Shaping a minibinder to a phage single-stranded DNA binding protein

This site poses a problem of mixed chemistry. The target, a single-stranded DNA binding protein from an unclassified Caudoviricetes phage, presents strands and loops where aromatic rings lie among acidic and basic side chains. A binder must cover the rings without stranding the charges. All structures and outcomes here are computed, so each change in binding is a prediction rather than a measurement.

Target sequence: MAIVILKDVKVGRVFFGGKGAEFVESFTKQDGTTGTKKYSAFFDAPHGLNEGDTGNVSGLLSVKARLWEREGEPAVPMADIVLNSPRFEATGGSDDSDTPF

The starting binder, 75 residues long: GKKLVRVRMEARRRGIPRVFTIPLVVPSDETDPEEEYHQAKMRAYESEELERLYDRLVAQGYTIFDISLELIKNL

The two are predicted to dock like this:
Amino acid sequence: MAIVILKDVKVGRVFFGGKGAEFVESFTKQDGTTGTKKYSAFFDAPHGLNEGDTGNVSGLLSVKARLWEREGEPAVPMADIVLNSPRFEATGGSDDSDTPF
Amino acid sequence: GKKLVRVRMEARRRGIPRVFTIPLVVPSDETDPEEEYHQAKMRAYESEELERLYDRLVAQGYTIFDISLELIKNL
Repeated sequence: MAIVILKDVKVGRVFFGGKGAEFVESFTKQDGTTGTKKYSAFFDAPHGLNEGDTGNVSGLLSVKARLWEREGEPAVPMADIVLNSPRFEATGGSDDSDTPF
Repeated sequence: GKKLVRVRMEARRRGIPRVFTIPLVVPSDETDPEEEYHQAKMRAYESEELERLYDRLVAQGYTIFDISLELIKNL
């Protein structure tokens, strides 16, 4: 388990009445297309984030491998990626308005 | 399509980990396995039944540190 800081992520889905969030990190693949990584985060109280917010998030990265069993198909390895003890700092609106260019 | 899944919530209280499960029926119309799993998970997160379990565990002092899904069967 590792402490990570993810920069320029987007809040994807918000769930559990504002106590859960998905953070989406975008990157450019070697073939030039856009890939994403998605991280779940669980909070003990409403986080106040909204879908589409952008910013930086820190936390303890937890990755758990599992097999997604599929009826009549080979099982597929999956990973559940979670940020524990998440802390989010919004930067989206300020970054756009503060850009010197 | 629809899937019957078992949702597993891994929680900790006072340093003791426990697993709680709940069966849910979730919509499933993706064919790519990664997208299928992600869709099922997001649909489970939208479930009022799962949210109530989550809220109940938090009220009892649990911290949730993972939620995963196991397929029971396609419906």

Each variant is compared with the parent sequence, the best design up to that point.

Replacing Tyr45 with Val in the binder's first helix leaves the score about level, and the parent stays. Tyrosine touches the target's Phe15, Phe16 and Phe42 and hydrogen-bonds to Ser40. Valine keeps only Phe15 and Phe16, which may be the contacts that matter here.

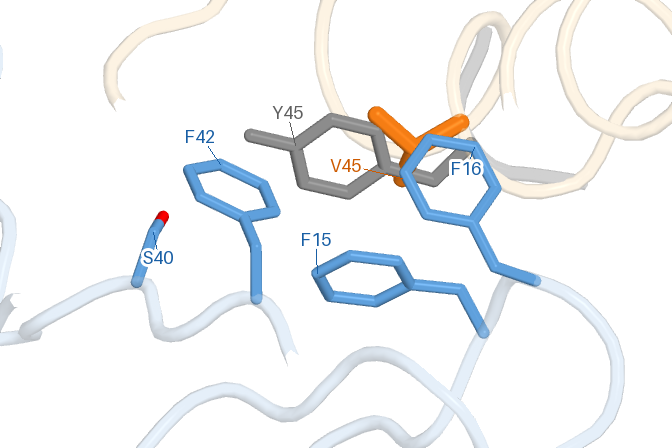
Tyr45 to Val near Phe15, Phe16, Ser40 and Phe42, with the old side chain gray, the new one orange and target residues blue. The close-ups each come from a single predicted structure, whose polar contacts are dashed; the text goes by what most predictions agree on, which may be fewer bonds.

Arg8 to Phe in the first strand, with Val58 to Ile in the second helix, is superior by the score and becomes the parent. Phenylalanine rests against the target's Arg66, where arginine set like charges together. The larger isoleucine keeps the contact with the target's Asp44 and also reaches Lys19. Either could account for the gain.

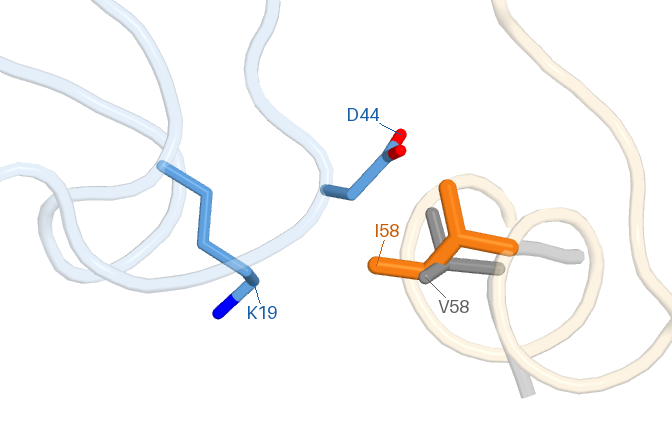
Val58 to Ile beside the target's Lys19 and Asp44.

The next variant combines Glu36 to Leu, Tyr37 to Ala and Ala40 to Phe in the first helix with Leu71 to Met in the third strand. It is inferior by the score. Gone are the hydrogen bonds to the target's Trp68 and Asp80, and the salt bridge and packing with Arg70. Phe40 adds contact with Trp68, but nonpolar surface apparently cannot make up for these losses.

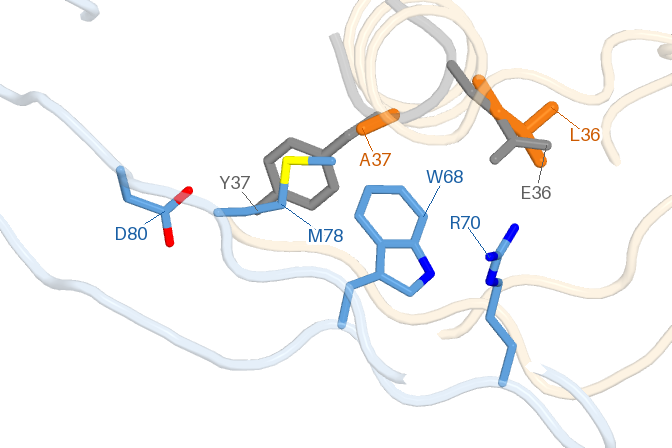
Tyr37 to Ala and Glu36 to Leu, with the target's Trp68, Arg70, Met78 and Asp80.

Glu34 to Asp in the first helix, Ile58 to Arg, and Leu69 to Ile and Leu71 to Lys in the third strand together prove far inferior. Arg58 gains a salt bridge to the target's Asp44 but leaves Lys19, while Ile69 settles against Trp68. Lys71 brings positive charge beside the target's Arg70, a possible cost, though the contacts do not clearly explain so large a drop.

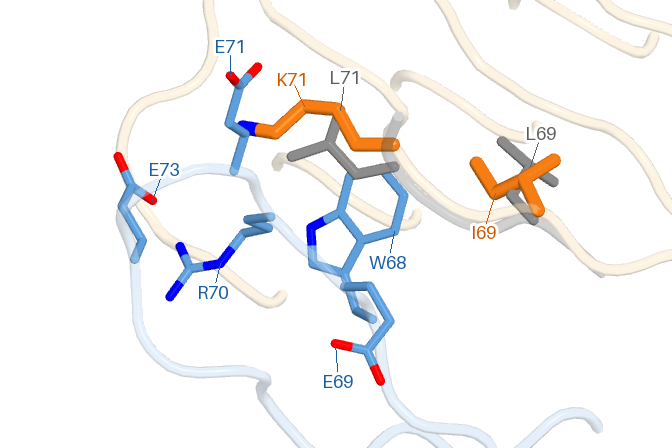
Leu71 to Lys and Leu69 to Ile near the target's Trp68, Glu69 and Arg70.

With Val5 to Leu in the first strand, Lys41 to His in the first helix, and Asp66 to Lys and Leu69 to Asp in the third strand, the design is far inferior by the score. No reliable binding arrangement emerges. Giving up the lysine that pairs with the target's Asp80 is one possible cause among several.

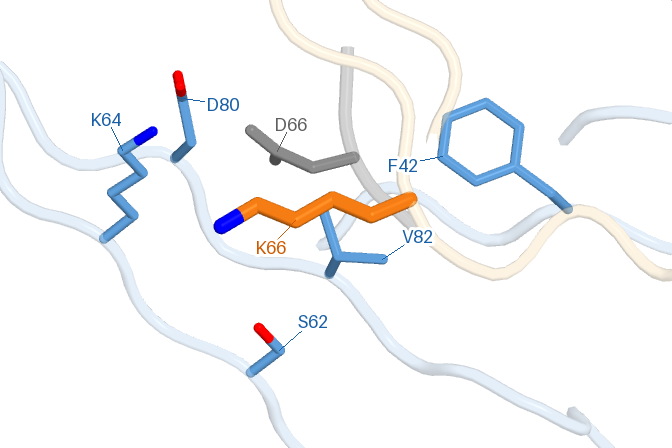
Asp66 to Lys near the target's Phe42, Lys64 and Asp80.

Returning Phe8 to Arg, along with Ser28 to Asp in a loop, makes no real difference to the score, and neither is kept. Arginine again sits near the target's Arg66, which now forms salt bridges with the binder's Glu10 and Asp66. Position 28 stays off the interface. This suggests that Ile58 supplied more of the earlier gain than Phe8.

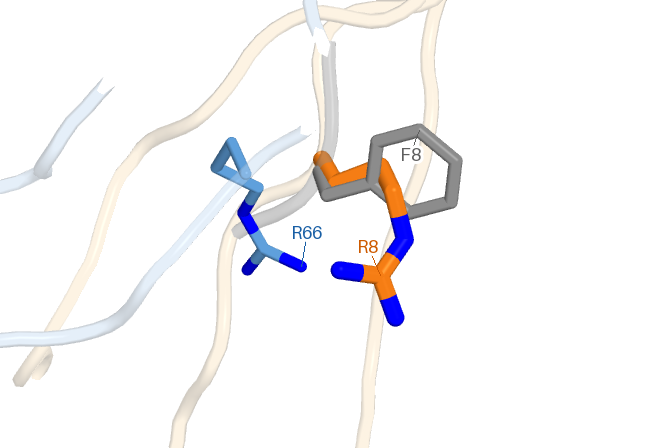
Phe8 to Arg beside the target's Arg66.

Lys3 to Tyr in the first strand and Arg43 to Tyr in the first helix score on a par with the parent, which stands. Position 3 lies against the target's Trp68 either way. Tyr43 removes a positive charge near the target's Arg13 but finds no lasting contact, so that repulsion seems minor.

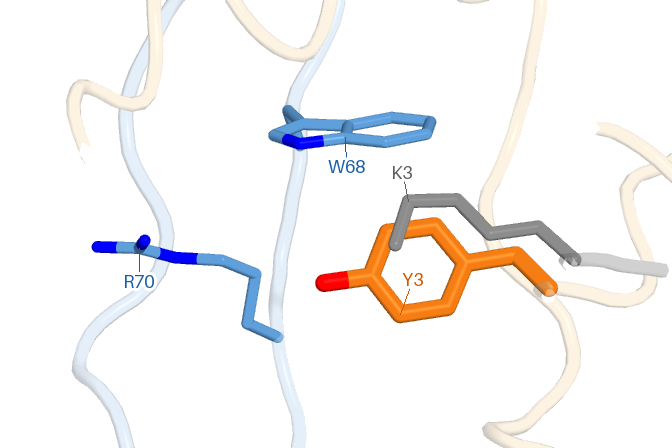
Lys3 to Tyr with the target's Trp68 and Arg70.

Lys41 to Gln, Ile58 to Val, Ser68 to Glu in the third strand and Leu69 to Gln make a far inferior variant. Glu68 gains salt bridges to the target's Lys64 and Arg66, and Gln69 meets Trp68. However, Gln41 offers Asp80 only a neutral hydrogen bond, Val58 falls short of Lys19, and the binder's Glu36 loses its bridge to Arg70. The new charge pairs seem not to repay the old ones.

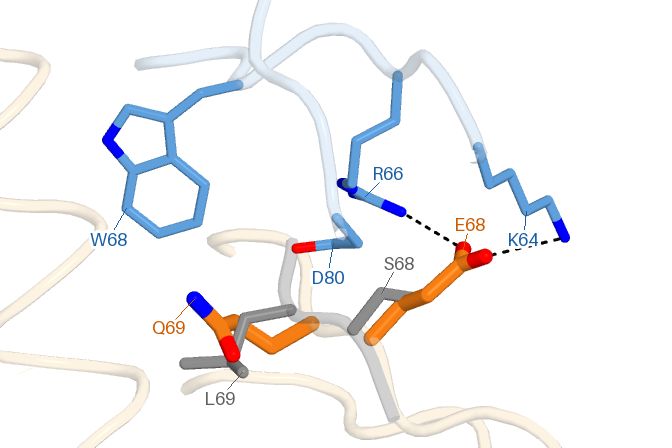
Ser68 to Glu and Leu69 to Gln near the target's Lys64, Arg66, Trp68 and Asp80.

Tyr54 to Leu, alone in the second helix, is inferior by the score. Leucine still touches the target's Phe16 and Lys19, but misses Phe42 and cannot hydrogen-bond to the backbone of Phe43. The position appears to need tyrosine's reach, its hydroxyl, or both.

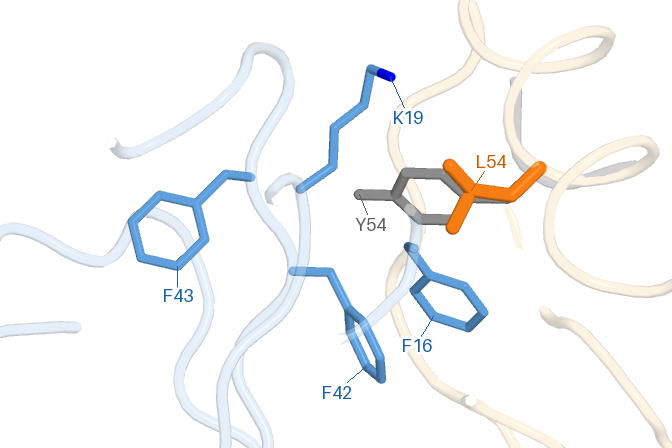
Tyr54 to Leu among the target's Phe16, Lys19, Phe42 and Phe43.

His38 to Tyr in the first helix gives a superior score and is carried forward. Both residues hydrogen-bond to the target's Glu22 and lie against Lys38, but tyrosine also packs against Glu22. The larger ring probably helps by covering more surface while preserving the polar link.

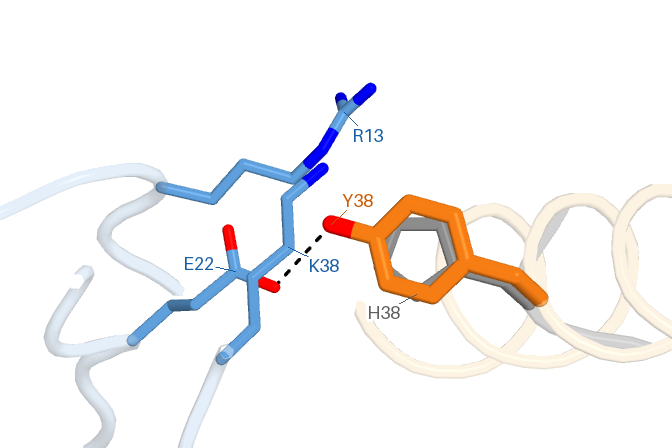
His38 to Tyr with the target's Arg13, Glu22 and Lys38.

Ile64 to Thr in the third strand scores much as the parent does and is set aside. The smaller, polar threonine leaves the target's Phe42 and only grazes Asn84. The binder's Phe65 takes up contact with Phe42, perhaps offsetting the loss.

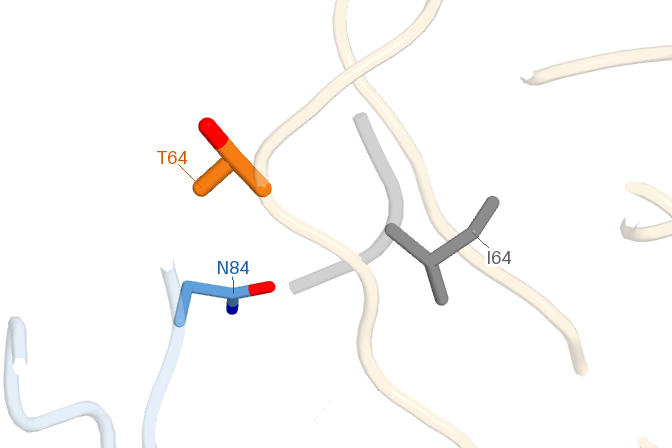
Ile64 to Thr near the target's Asn84, with the old binder overlaid on the new pose.

Pro33 to Phe in the first helix, Glu51 to Trp and Tyr54 to Met in the second, and Ile64 to Tyr are together far inferior by the score. The complex cannot be modelled with confidence. Methionine lacks the hydroxyl that bonds to the target's Phe43 backbone, and three new rings may crowd the interface, but the causes cannot be separated.

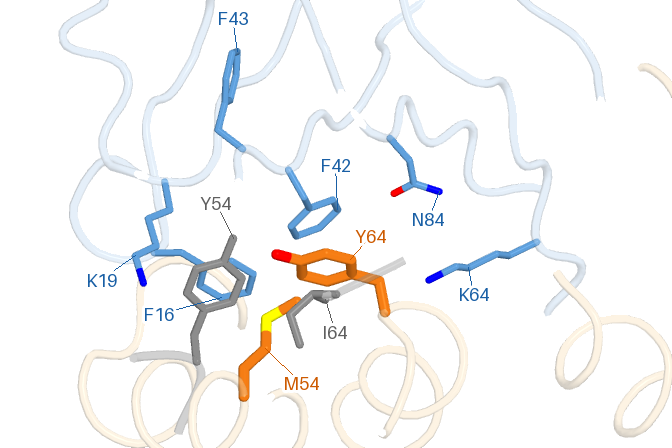
Ile64 to Tyr and Tyr54 to Met near the target's Phe16, Lys19, Phe42 and Phe43.

Thr31 to Pro in a loop and Ala59 to Ser in the second helix leave the score essentially unchanged, and the parent remains. Position 31 bonds to the target's Arg70 through its backbone, which proline can still do with its carbonyl. Position 59 makes no steady contact.

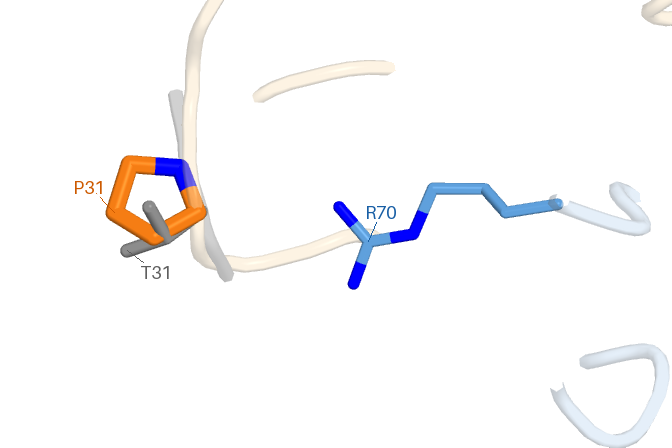
Thr31 to Pro beside the target's Arg70.

Changing Tyr54 to Glu yields a far inferior score. Glutamate forms a salt bridge with the target's Lys19 but, like leucine, loses Phe42 and the bond to Phe43. Its greater cost plausibly comes from placing a charge against the target's Phe16.

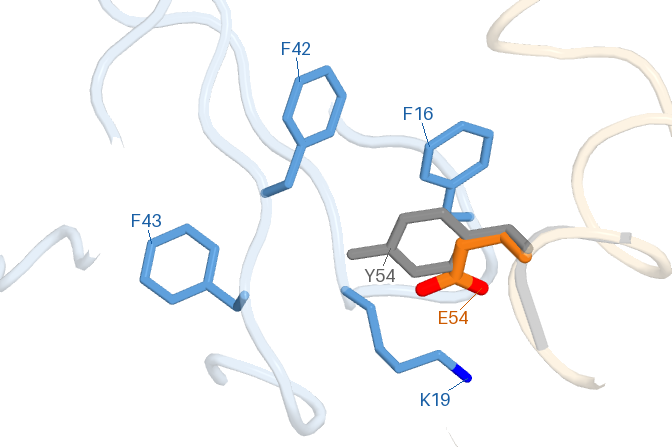
Tyr54 to Glu among the target's Phe16, Lys19, Phe42 and Phe43.

Thr31 to Pro returns with Glu34 to Tyr, Glu35 to Arg in the first helix and Asp66 to Asn. This variant is superior by the score and becomes the parent. Tyr34 covers the target's Val76 as well as Met78, and Asn66 removes a negative charge near the target's Asp80. Arg35 has no regular partner and Pro31 keeps its backbone bond, so Tyr34 and Asn66 are the likelier contributors, though neither is tested alone.

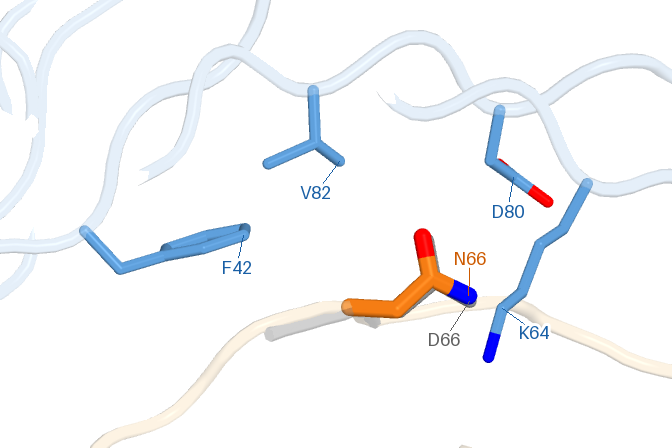
Asp66 to Asn near the target's Phe42, Lys64, Asp80 and Val82.

Lys41 to Leu with Leu69 to Phe is far inferior. Phe69 lies against the target's Trp68, but Leu41 abandons Asp80, possibly leaving that carboxylate poorly compensated. Every replacement of Lys41 comes with one of Leu69, so blame cannot be assigned cleanly.

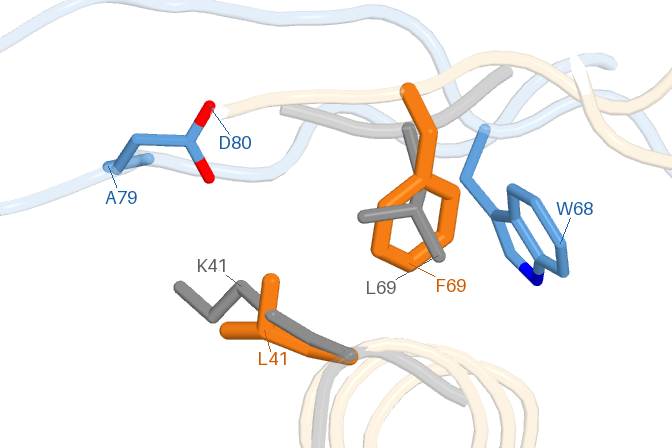
Leu69 to Phe and Lys41 to Leu, with the target's Trp68, Ala79 and Asp80.

Tyr34 to Phe plus Glu36 to Arg also comes out far inferior by the score, with no dependable model of the complex. The first removes only a hydroxyl, whereas the second reverses the charge that pairs with the target's Arg70, making it the stronger suspect.

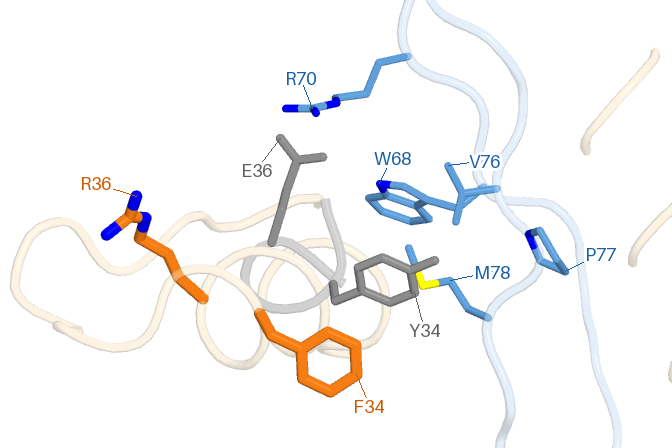
Tyr34 to Phe and Glu36 to Arg, overlaid on the parent's pose, near the target's Trp68, Arg70, Val76 and Met78.

Ile67 to Leu in the third strand is far inferior and leaves the binder's placement uncertain. Isoleucine fits against the target's Phe16 and Phe42. Leucine has the same size but branches farther from the backbone, which may spoil that fit or suit the strand less well.

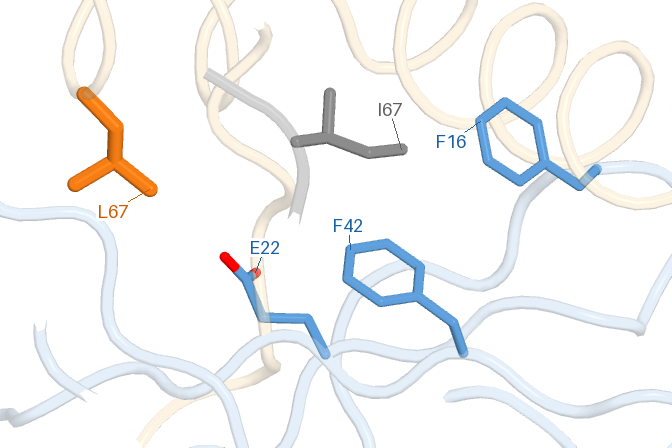
Ile67 to Leu, overlaid on the parent's pose, near the target's Phe16, Glu22 and Phe42.

The best design carries Phe8, Pro31, Tyr34, Arg35, Tyr38, Ile58 and Asn66. It is far superior to the start by the score, and its interface is predicted with confidence.

Final sequence: GKKLVRVFMEARRRGIPRVFTIPLVVPSDEPDPYREYYQAKMRAYESEELERLYDRLIAQGYTIFNISLELIKNL

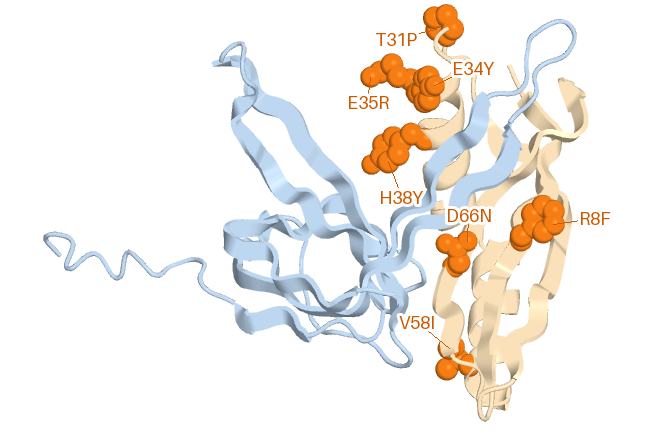
The final complex, target pale blue and binder pale orange, with side chains that differ from the start as orange spheres.

The predictions favor a binder that covers the target's Phe16 and Phe42 with Tyr54 and Ile67, and uses Tyr38 for both packing and hydrogen bonding at the target's Glu22. With less certainty, since these were changed in groups, they favor Lys41 and Tyr37 facing the target's Asp80, a neutral residue at binder position 66, Glu36 facing Trp68 and Arg70, a ring at 34 over Val76 and Met78, and Ile58 beside Asp44. Binder positions 45 and 64 tolerate smaller side chains. The predictions argue against shortening or charging position 54, changing the branching at 67, and trading established polar pairs for extra bulk or new salt bridges.